# Fitting a minibinder to the sheet and helix of OsmC

The surface covered by this binder was the edge of a β-sheet, one face of that sheet, and a neighbouring helix. It belongs to the osmotically inducible protein OsmC from Methanospirillum, and the binder was a 67-residue miniprotein. All structures and effects described here were computed, with predicted complexes judged at their interface, and nothing was measured.

Target sequence: MNDSVSKIVECTIDEDKMSENDVQITLTQVDDLCFEATTVSGNKFFVEASAGFGGTGNNPSPLAHFLGALGGCTLIKTKLELVKKGVNCESVSVQLIGTQREIPPHVFETIHLSFTLKGKLEEKVVFETIKEVISLNCPVAVMIGKAVPLTWDYKIVGQNDES

Starting binder: QRRLAEELRERLGAIPVPLDRVQRALRLALPAEQVEELVEAREDDDGWLFRFKLKNGEYRTVFVQKQ

A model of the two together, with the target as the first chain:
């Protein structure tokens, strides 16, 4: 065999070149238009074409996962930032509505996030926290916000002060 | 709702705002017949803030981000 081929194989770089800053996910086909995603930690989820594109309707579409990632990132960062400020928030949730363009590709023209926070919370603190999260602290929102207009609202549902 | 949009335009002056985007955000955020009063409207470097008092005494703040 040619020594040049052996040198090429030996120059193959060490398989542990991934750094701490790398995020890896692998998707494998499990059905016609359905794919199983596996994270490096071994957690799994499914991505499937929407029913309008030949999917079964049993697994979330790419766009549903896209909105889920945005919602999840903003919720996590909101909760963590409130804790850092010493603020008691009993729960936080968000509803996302993405509005698709009528002409292909049907990208989101806008995404709206409606937050609900439960607890004894000051309006100024909640507003400033969510604003910081979406514009600065949440990498998913910062990346998406460069391409898709984001709008949001919030409401505070307090502890029962009167019974 | 069209009156709310006209009021917002007047409060923000003649500045060309992304009115369709603002109207959609308000529609998604606010119960249509529950608004009592627009209590604050302002623009900063990051976007436009609108704060409403609802008829049930609650407040709702809507933010429209600039790109």
């Amino acid at each position: 065999m040619n020594d040049s081929v052996s040198k090429i194989v030996e120059c193959t770089i060490d398989e542990d070149k991934m750094s701490e800053n790398d995020v890896q996910i692998t998707l494998t086909q499990v059905d016609d238009l359905c794919f199983e995603a596996t994270t490096v930690s071994g957690n799994k989820f499914f991505v499937e074409a929407s029913a309008g594109f030949g999917g079964t309707g049993n697994n979330p579409s790419p766009l549903a996962h896209f909105l889920g990632a945005l919602g999840g990132c903003t919720l996590i960062k909101t909760k963590l930032e409130l804790v850092k400020k010493g603020v008691n928030c009993e729960s936080v949730s968000v509803q996302l509505i993405g509005t698709q363009r009528e002409i292909p590709p049907h990208v989101f023209e806008t995404i709206h996030l409606s937050f609900t926070l439960k607890g004894k919370l000051e309006e100024k603190v909640v507003f400033e926290t969510i604003k910081e999260v979406i514009s600065l602290n949440c990498p998913v929102a910062v990346m998406i916000g460069k391409a898709v207009p984001l709008t949001w609202d919030y409401k505070i549902v307090g502890q029962n002060d009167e019974s | 709702q069209r009156r709310l949009a006209e009021e917002l335009r007047e409060r923000l002056g003649a500045i060309p705002v992304p009115l369709d985007r603002v109207q959609r955000a308000l529609r998604l955020a606010l119960p249509a017949e529950q608004v009592e009063e627009l209590v604050e409207a302002r623009e900063d470097d990051d976007g436009w803030l609108f704060r409403f008092k609802l008829k049930n005494g609650e407040y709702r703040t809507v933010f429209v981000q600039k790109q």

At the start, the binder's third strand ran along the target's edge strand, making backbone hydrogen bonds to L150 and W152. The binder's second helix lay across the target's sheet, near I97, H112, T151 and D153, while its own sheet and an adjoining loop met F127 and K131 on the target's helix. Each mutant was built on the best design so far, the current lead, and compared with it. Mutations always refer to the binder.

## Strand 3 and helix 2 against the target's sheet

We began on strand 3 with F63Y, which left predicted affinity about the same. Like phenylalanine, tyrosine rested against the target's F127, K131 and W152 and kept the backbone hydrogen bond to W152. The added hydroxyl seemed to be tolerated without contributing much, and the starting design remained the lead.

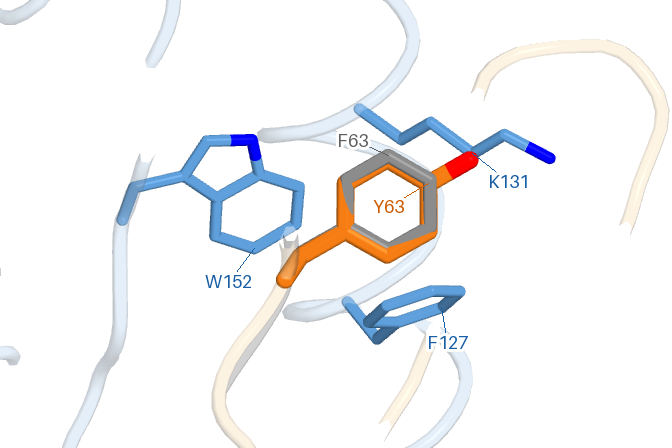
F63Y beside the target's F127, K131 and W152, with the old side chain in gray, the new one in orange and target residues in blue. Each close-up shows one of several predicted models, with close polar atoms joined by dashes; the text goes by what most predictions agree on, which may be fewer bonds.

With L28D, in helix 2, predicted affinity increased. Aspartate touched the same target residues as leucine had, I97 and H112, so the contacts alone did not explain the gain. A smaller, polar side chain may simply have sat more comfortably beside the histidine. This mutant became the current lead.

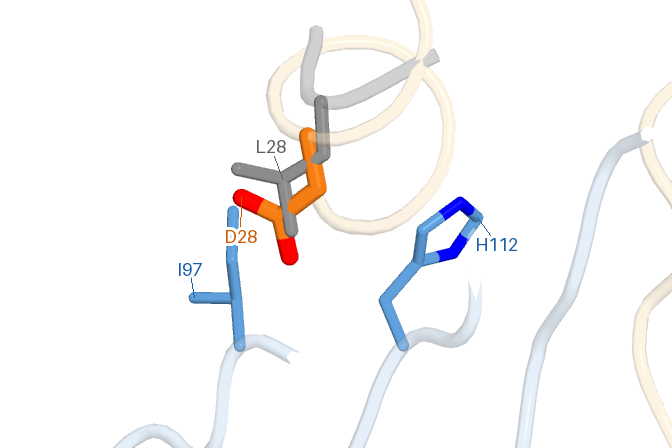
L28D with the target's I97 and H112.

A29R + F63V was predicted to weaken binding severely, and the binder could no longer be placed reliably on the target. In the lead, A29 of helix 2 lay against the target's D153, and F63 sat among F127, K131 and W152. Arginine may have been too bulky for the first site, or valine too small for the second. The pair was dropped.

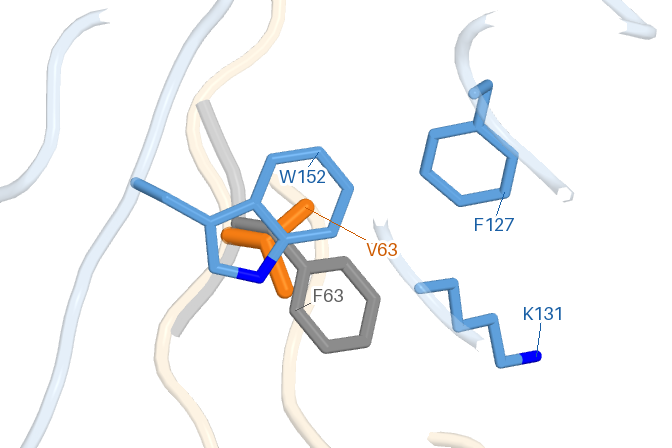
F63V with the target's F127, K131 and W152.

For R21V + V62I + F63Y, predicted affinity was higher. In helix 2, valine at 21 kept the arginine's contact with the target's P149 and added T110. On strand 3, isoleucine at 62 grazed H112 as well as W152 and D153, and Y63 kept the contacts of F63. The binder's R27 also gained a hydrogen bond to the target's T99. Since F63Y had been neutral alone, the benefit probably involved the other mutations, perhaps through closer nonpolar packing. All three were carried forward.

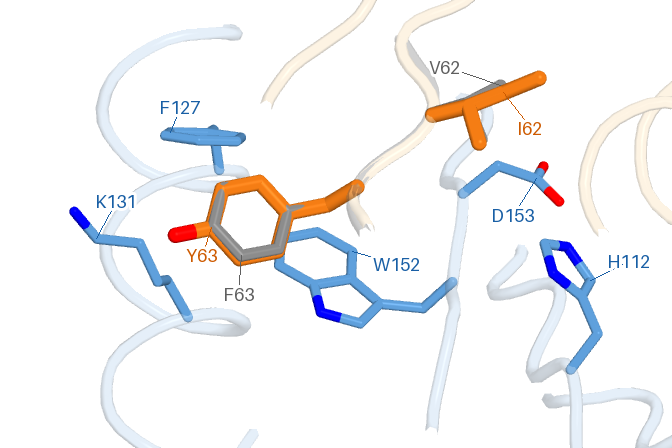
F63Y and V62I with the target's H112, F127, K131, W152 and D153.

On its own, A29L was expected to reduce affinity drastically. Where alanine had nestled against the target's D153, leucine left the complex without a dependable pose. The likely reading was that helix 2 approached the sheet too closely here to admit a larger side chain, which could also account for the result with A29R + F63V. Alanine stayed.

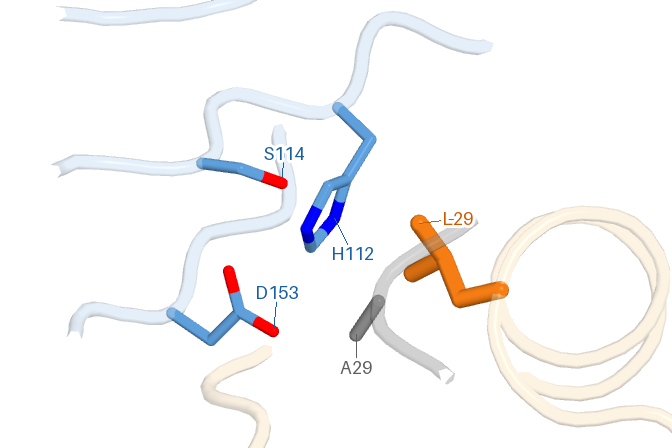
A29L with the target's H112, S114 and D153.

Predicted affinity decreased steeply with A25R + A29P + R51Y, and no convincing complex emerged. The two alanines had faced the target's T151 and D153, and R51, on strand 2, had formed a salt bridge with E123. Arginine could have crowded the sheet, proline could have distorted the helix, and tyrosine removed the charge needed for that bridge. These causes could not be separated, and the lead was unchanged.

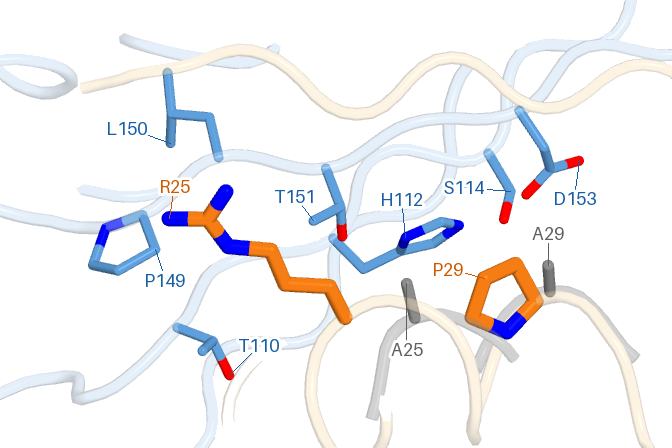
A25R and A29P, laid onto the earlier design's pose, with the target's T110, H112, S114, P149, L150, T151 and D153.

## The flanks, around the target's K131 and I97

R24D + D44Y + L49Y gave a lower predicted affinity. R24, in helix 2, had lain along the target's T99, E109 and T110 and formed a salt bridge with E109, whereas aspartate made only a hydrogen bond to T110. On strand 1, tyrosine at 44 exchanged a salt bridge with K131 for packing against F127 and K131. On strand 2, tyrosine at 49 still met F127.

New hydrogen bonds from the binder's D46 and Q65 to the target's S135 evidently did not compensate, and the binder's R60 drew away from D153 and K155. The lost charge pairs were a plausible cause, and the mutant was set aside.

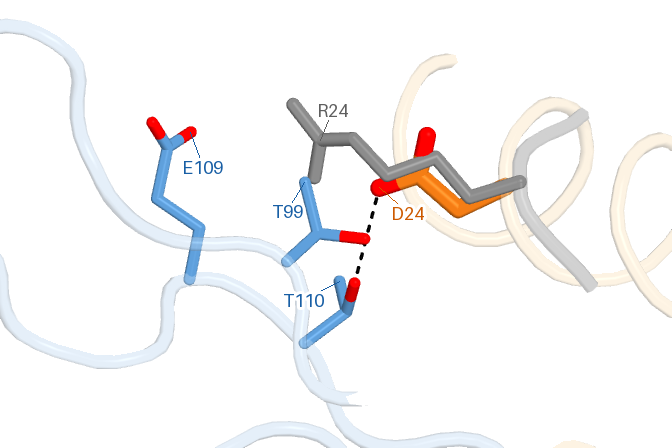
R24D with the target's T99, E109 and T110.

Next came L30W + D46F + T61V, which was predicted to strengthen binding. The loop residue D46 had touched the target's K131 and S135, with a salt bridge to the lysine. Phenylalanine gave up that bridge but extended the packing to L136, and the binder's D45 now paired with K131. Tryptophan at 30, in helix 2, brushed D153, while valine at 61, on strand 3, kept F127 and lost Y154.

Elsewhere, Q65 gained a hydrogen bond to the target's S135, R60 shifted from D153 to K155, V21 left P149, and the R51 bridge to E123 disappeared. Covering more nonpolar surface on the target's helix may have outweighed the losses, although no mutation was tested alone. This became the current lead.

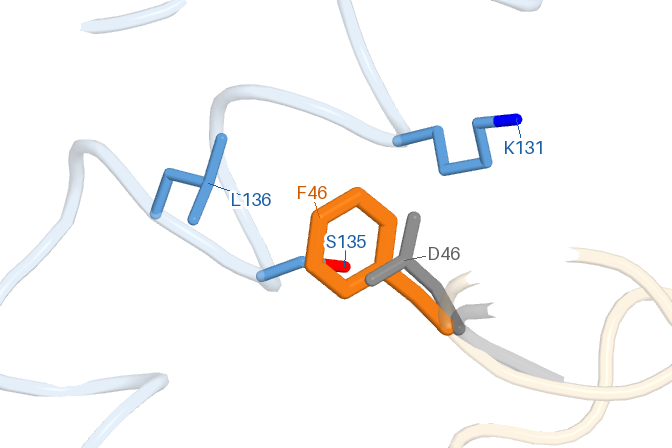
D46F with the target's K131, S135 and L136.

D28N made no appreciable difference to predicted affinity. Asparagine lay against the target's I97 and H112 just as aspartate had, though the binder's R27 lost its hydrogen bond to T99. This suggested that the earlier gain over leucine owed more to size or polarity than to negative charge. The lead kept D28.

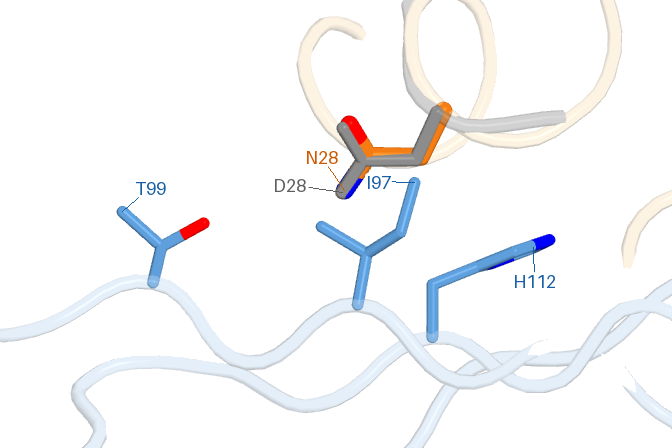
D28N with the target's I97, T99 and H112.

## Strand 3 and the binder's framework

With D44S + V64R + Q65N, predicted affinity was far lower, and the model settled on no trustworthy arrangement. In the lead, D44 paired with the target's K131 and V64 rested on T151. Q65 lay among I134, L150 and W152, with hydrogen bonds to S135 and W152 and a backbone bond to L150. Serine removed a charge, asparagine shortened the reach, and arginine put a long, charged chain beside the paired strands. Any of these might have mattered, and none was kept.

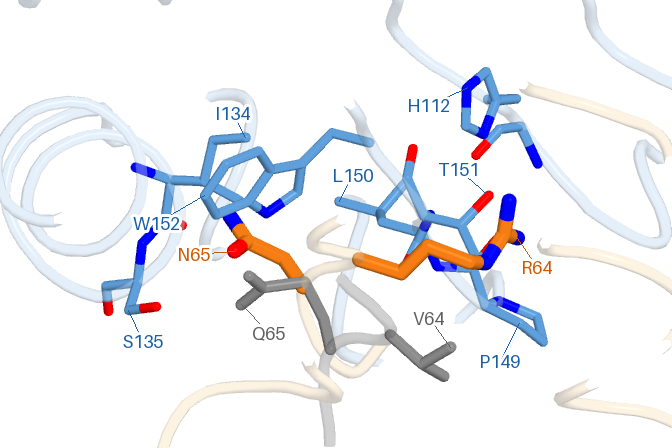
Q65N and V64R, laid onto the earlier design's pose, with the target's I111, H112, I134, S135, P149, L150, T151 and W152.

L49I + E58G + V64I was expected to reduce affinity. The isoleucines kept their predecessors' partners, the target's F127 for position 49 and T151 for position 64, and position 58 had no steady contact either way. The binder's V21 regained P149, while R60 lost K155. Such small shifts offered little explanation, though glycine may have loosened strand 3. The lead stood.

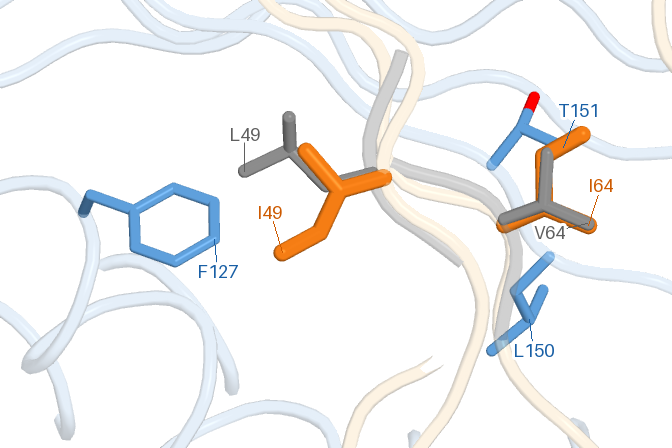
V64I and L49I with the target's F127, L150 and T151.

Predicted affinity increased with P31G + K53R. Neither position, one in the loop after helix 2 and the other on strand 2, touched the target consistently before or after. The binder's R60 did gain a hydrogen bond to the backbone of the target's Y154, so the effect may have been an indirect adjustment of the fold. Both mutations joined the lead.

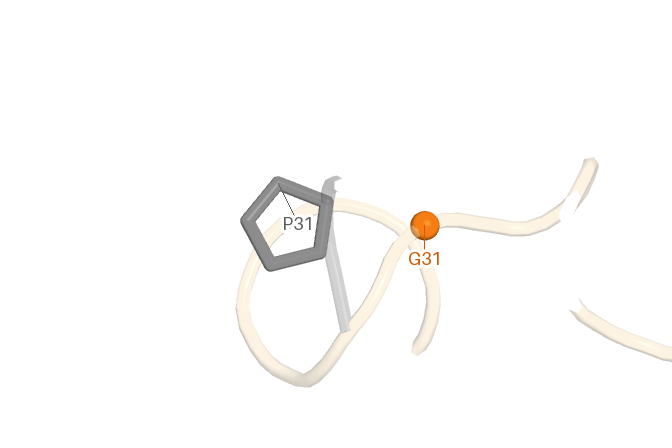
P31G, with no target residue close enough to be drawn.

D44E + L49Y + R60V was predicted to weaken binding. Glutamate preserved the salt bridge to the target's K131, and tyrosine still contacted F127. The clearest change was on strand 3, where R60 had bridged to D153, bonded to the Y154 backbone and lain against K155, while valine only skimmed D153. The binder's R51 and V61 recovered their contacts with E123 and Y154, apparently too little to offset this. L49Y could also have contributed, and the mutant was discarded.

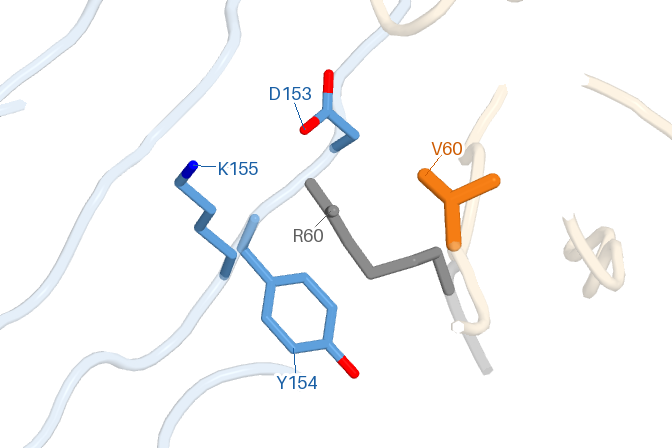
R60V with the target's D153, Y154 and K155.

After E10R + Q65V, predicted affinity was essentially unchanged. Position 10, in helix 1, stayed clear of the target. Valine at 65 lost the glutamine's contacts with the target's I134, S135 and W152, but kept both packing and a backbone hydrogen bond with L150. Unless E10R masked a loss, the strand pairing seemed to matter more here than the side-chain hydrogen bonds. Neither mutation was adopted.

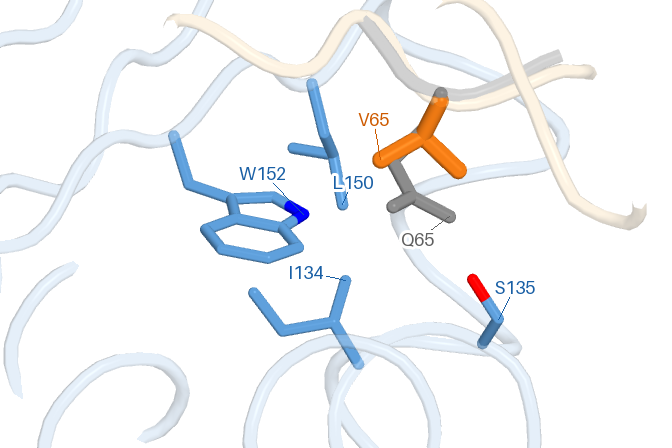
Q65V with the target's I134, S135, L150 and W152.

## The contacts with the target's D153 and F127

V21R + A29L + D44N brought a large decrease in predicted affinity, with no credible binding pose. In the lead, V21 touched the target's T110, A29 sat against H112 and D153, and D44 paired with K131. A29L had been enough to cause such a collapse earlier, so this result said little about the other two mutations. The lead was retained.

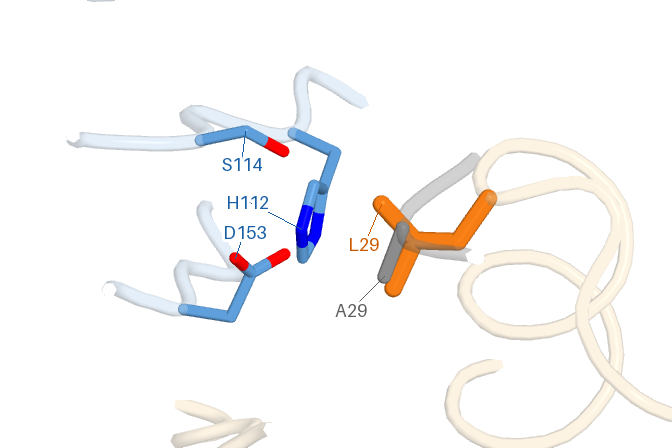
A29L with the target's H112, S114 and D153.

G13A + A32M + L49M was expected to enhance affinity. Position 13, in helix 1, and position 32, in a loop, made no lasting target contact. Methionine at 49 met the target's F127 as leucine had, and the binder's D44 added packing against K131 to its salt bridge. Flexible methionine may have fitted the ring better, or alanine may have steadied the helix, but the contacts did not decide this. All three were kept.

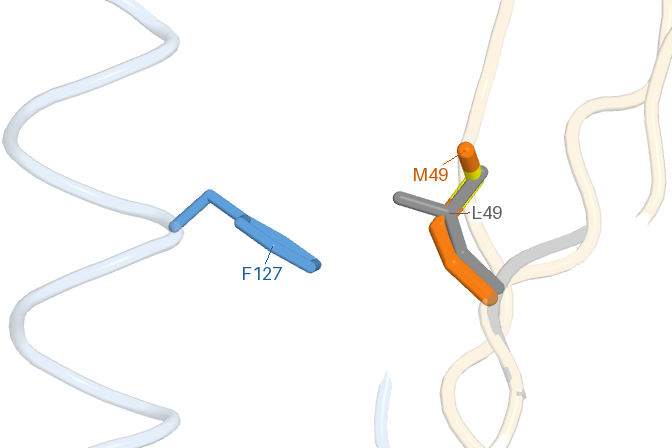
L49M with the target's F127.

## What this surface wants

That last mutant was the best design overall, with a confidently modelled interface and a much higher predicted affinity than the starting binder.

Final binder: QRRLAEELRERLAAIPVPLDVVQRALRDAWGMEQVEELVEAREDDFGWMFRFRLKNGEYRVIYVQKQ

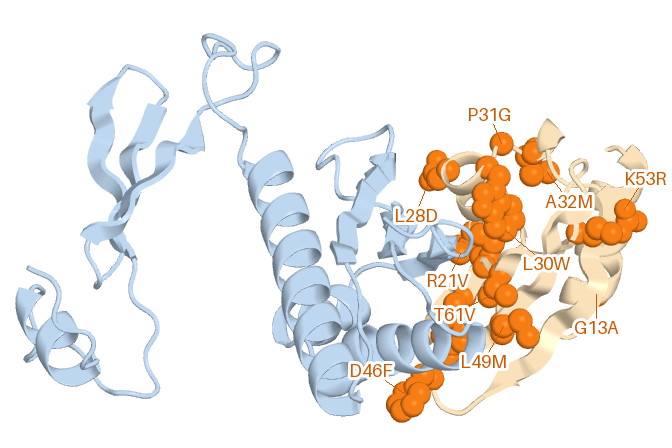
The whole final complex, with the target in pale blue, the binder in pale orange and side chains that differ from the start as orange spheres.

The predictions favored a binder strand paired with the target's L150 and W152 through the backbones of positions 65 and 63. Either phenylalanine or tyrosine served at 63, and glutamine or apparently valine at 65. Against the target's helix, the best design placed nonpolar M49 and V61 on F127, and F46 beside K131, S135 and L136, though these arrived with other mutations.

On the target's sheet, the clearest preferences were for alanine at binder position 29 and a small polar residue, aspartate or asparagine, at 28. Complementary charges lined the edges, with the binder's R24, D44 and R60 meeting the target's E109, K131 and D153. Mutants lacking any of these charges fared worse, always with other mutations present.

Above all, the predictions argued against bulk at position 29. More tentatively, they disfavored arginine at 25 or 64, both facing the target's T151, and tyrosine or isoleucine at 49.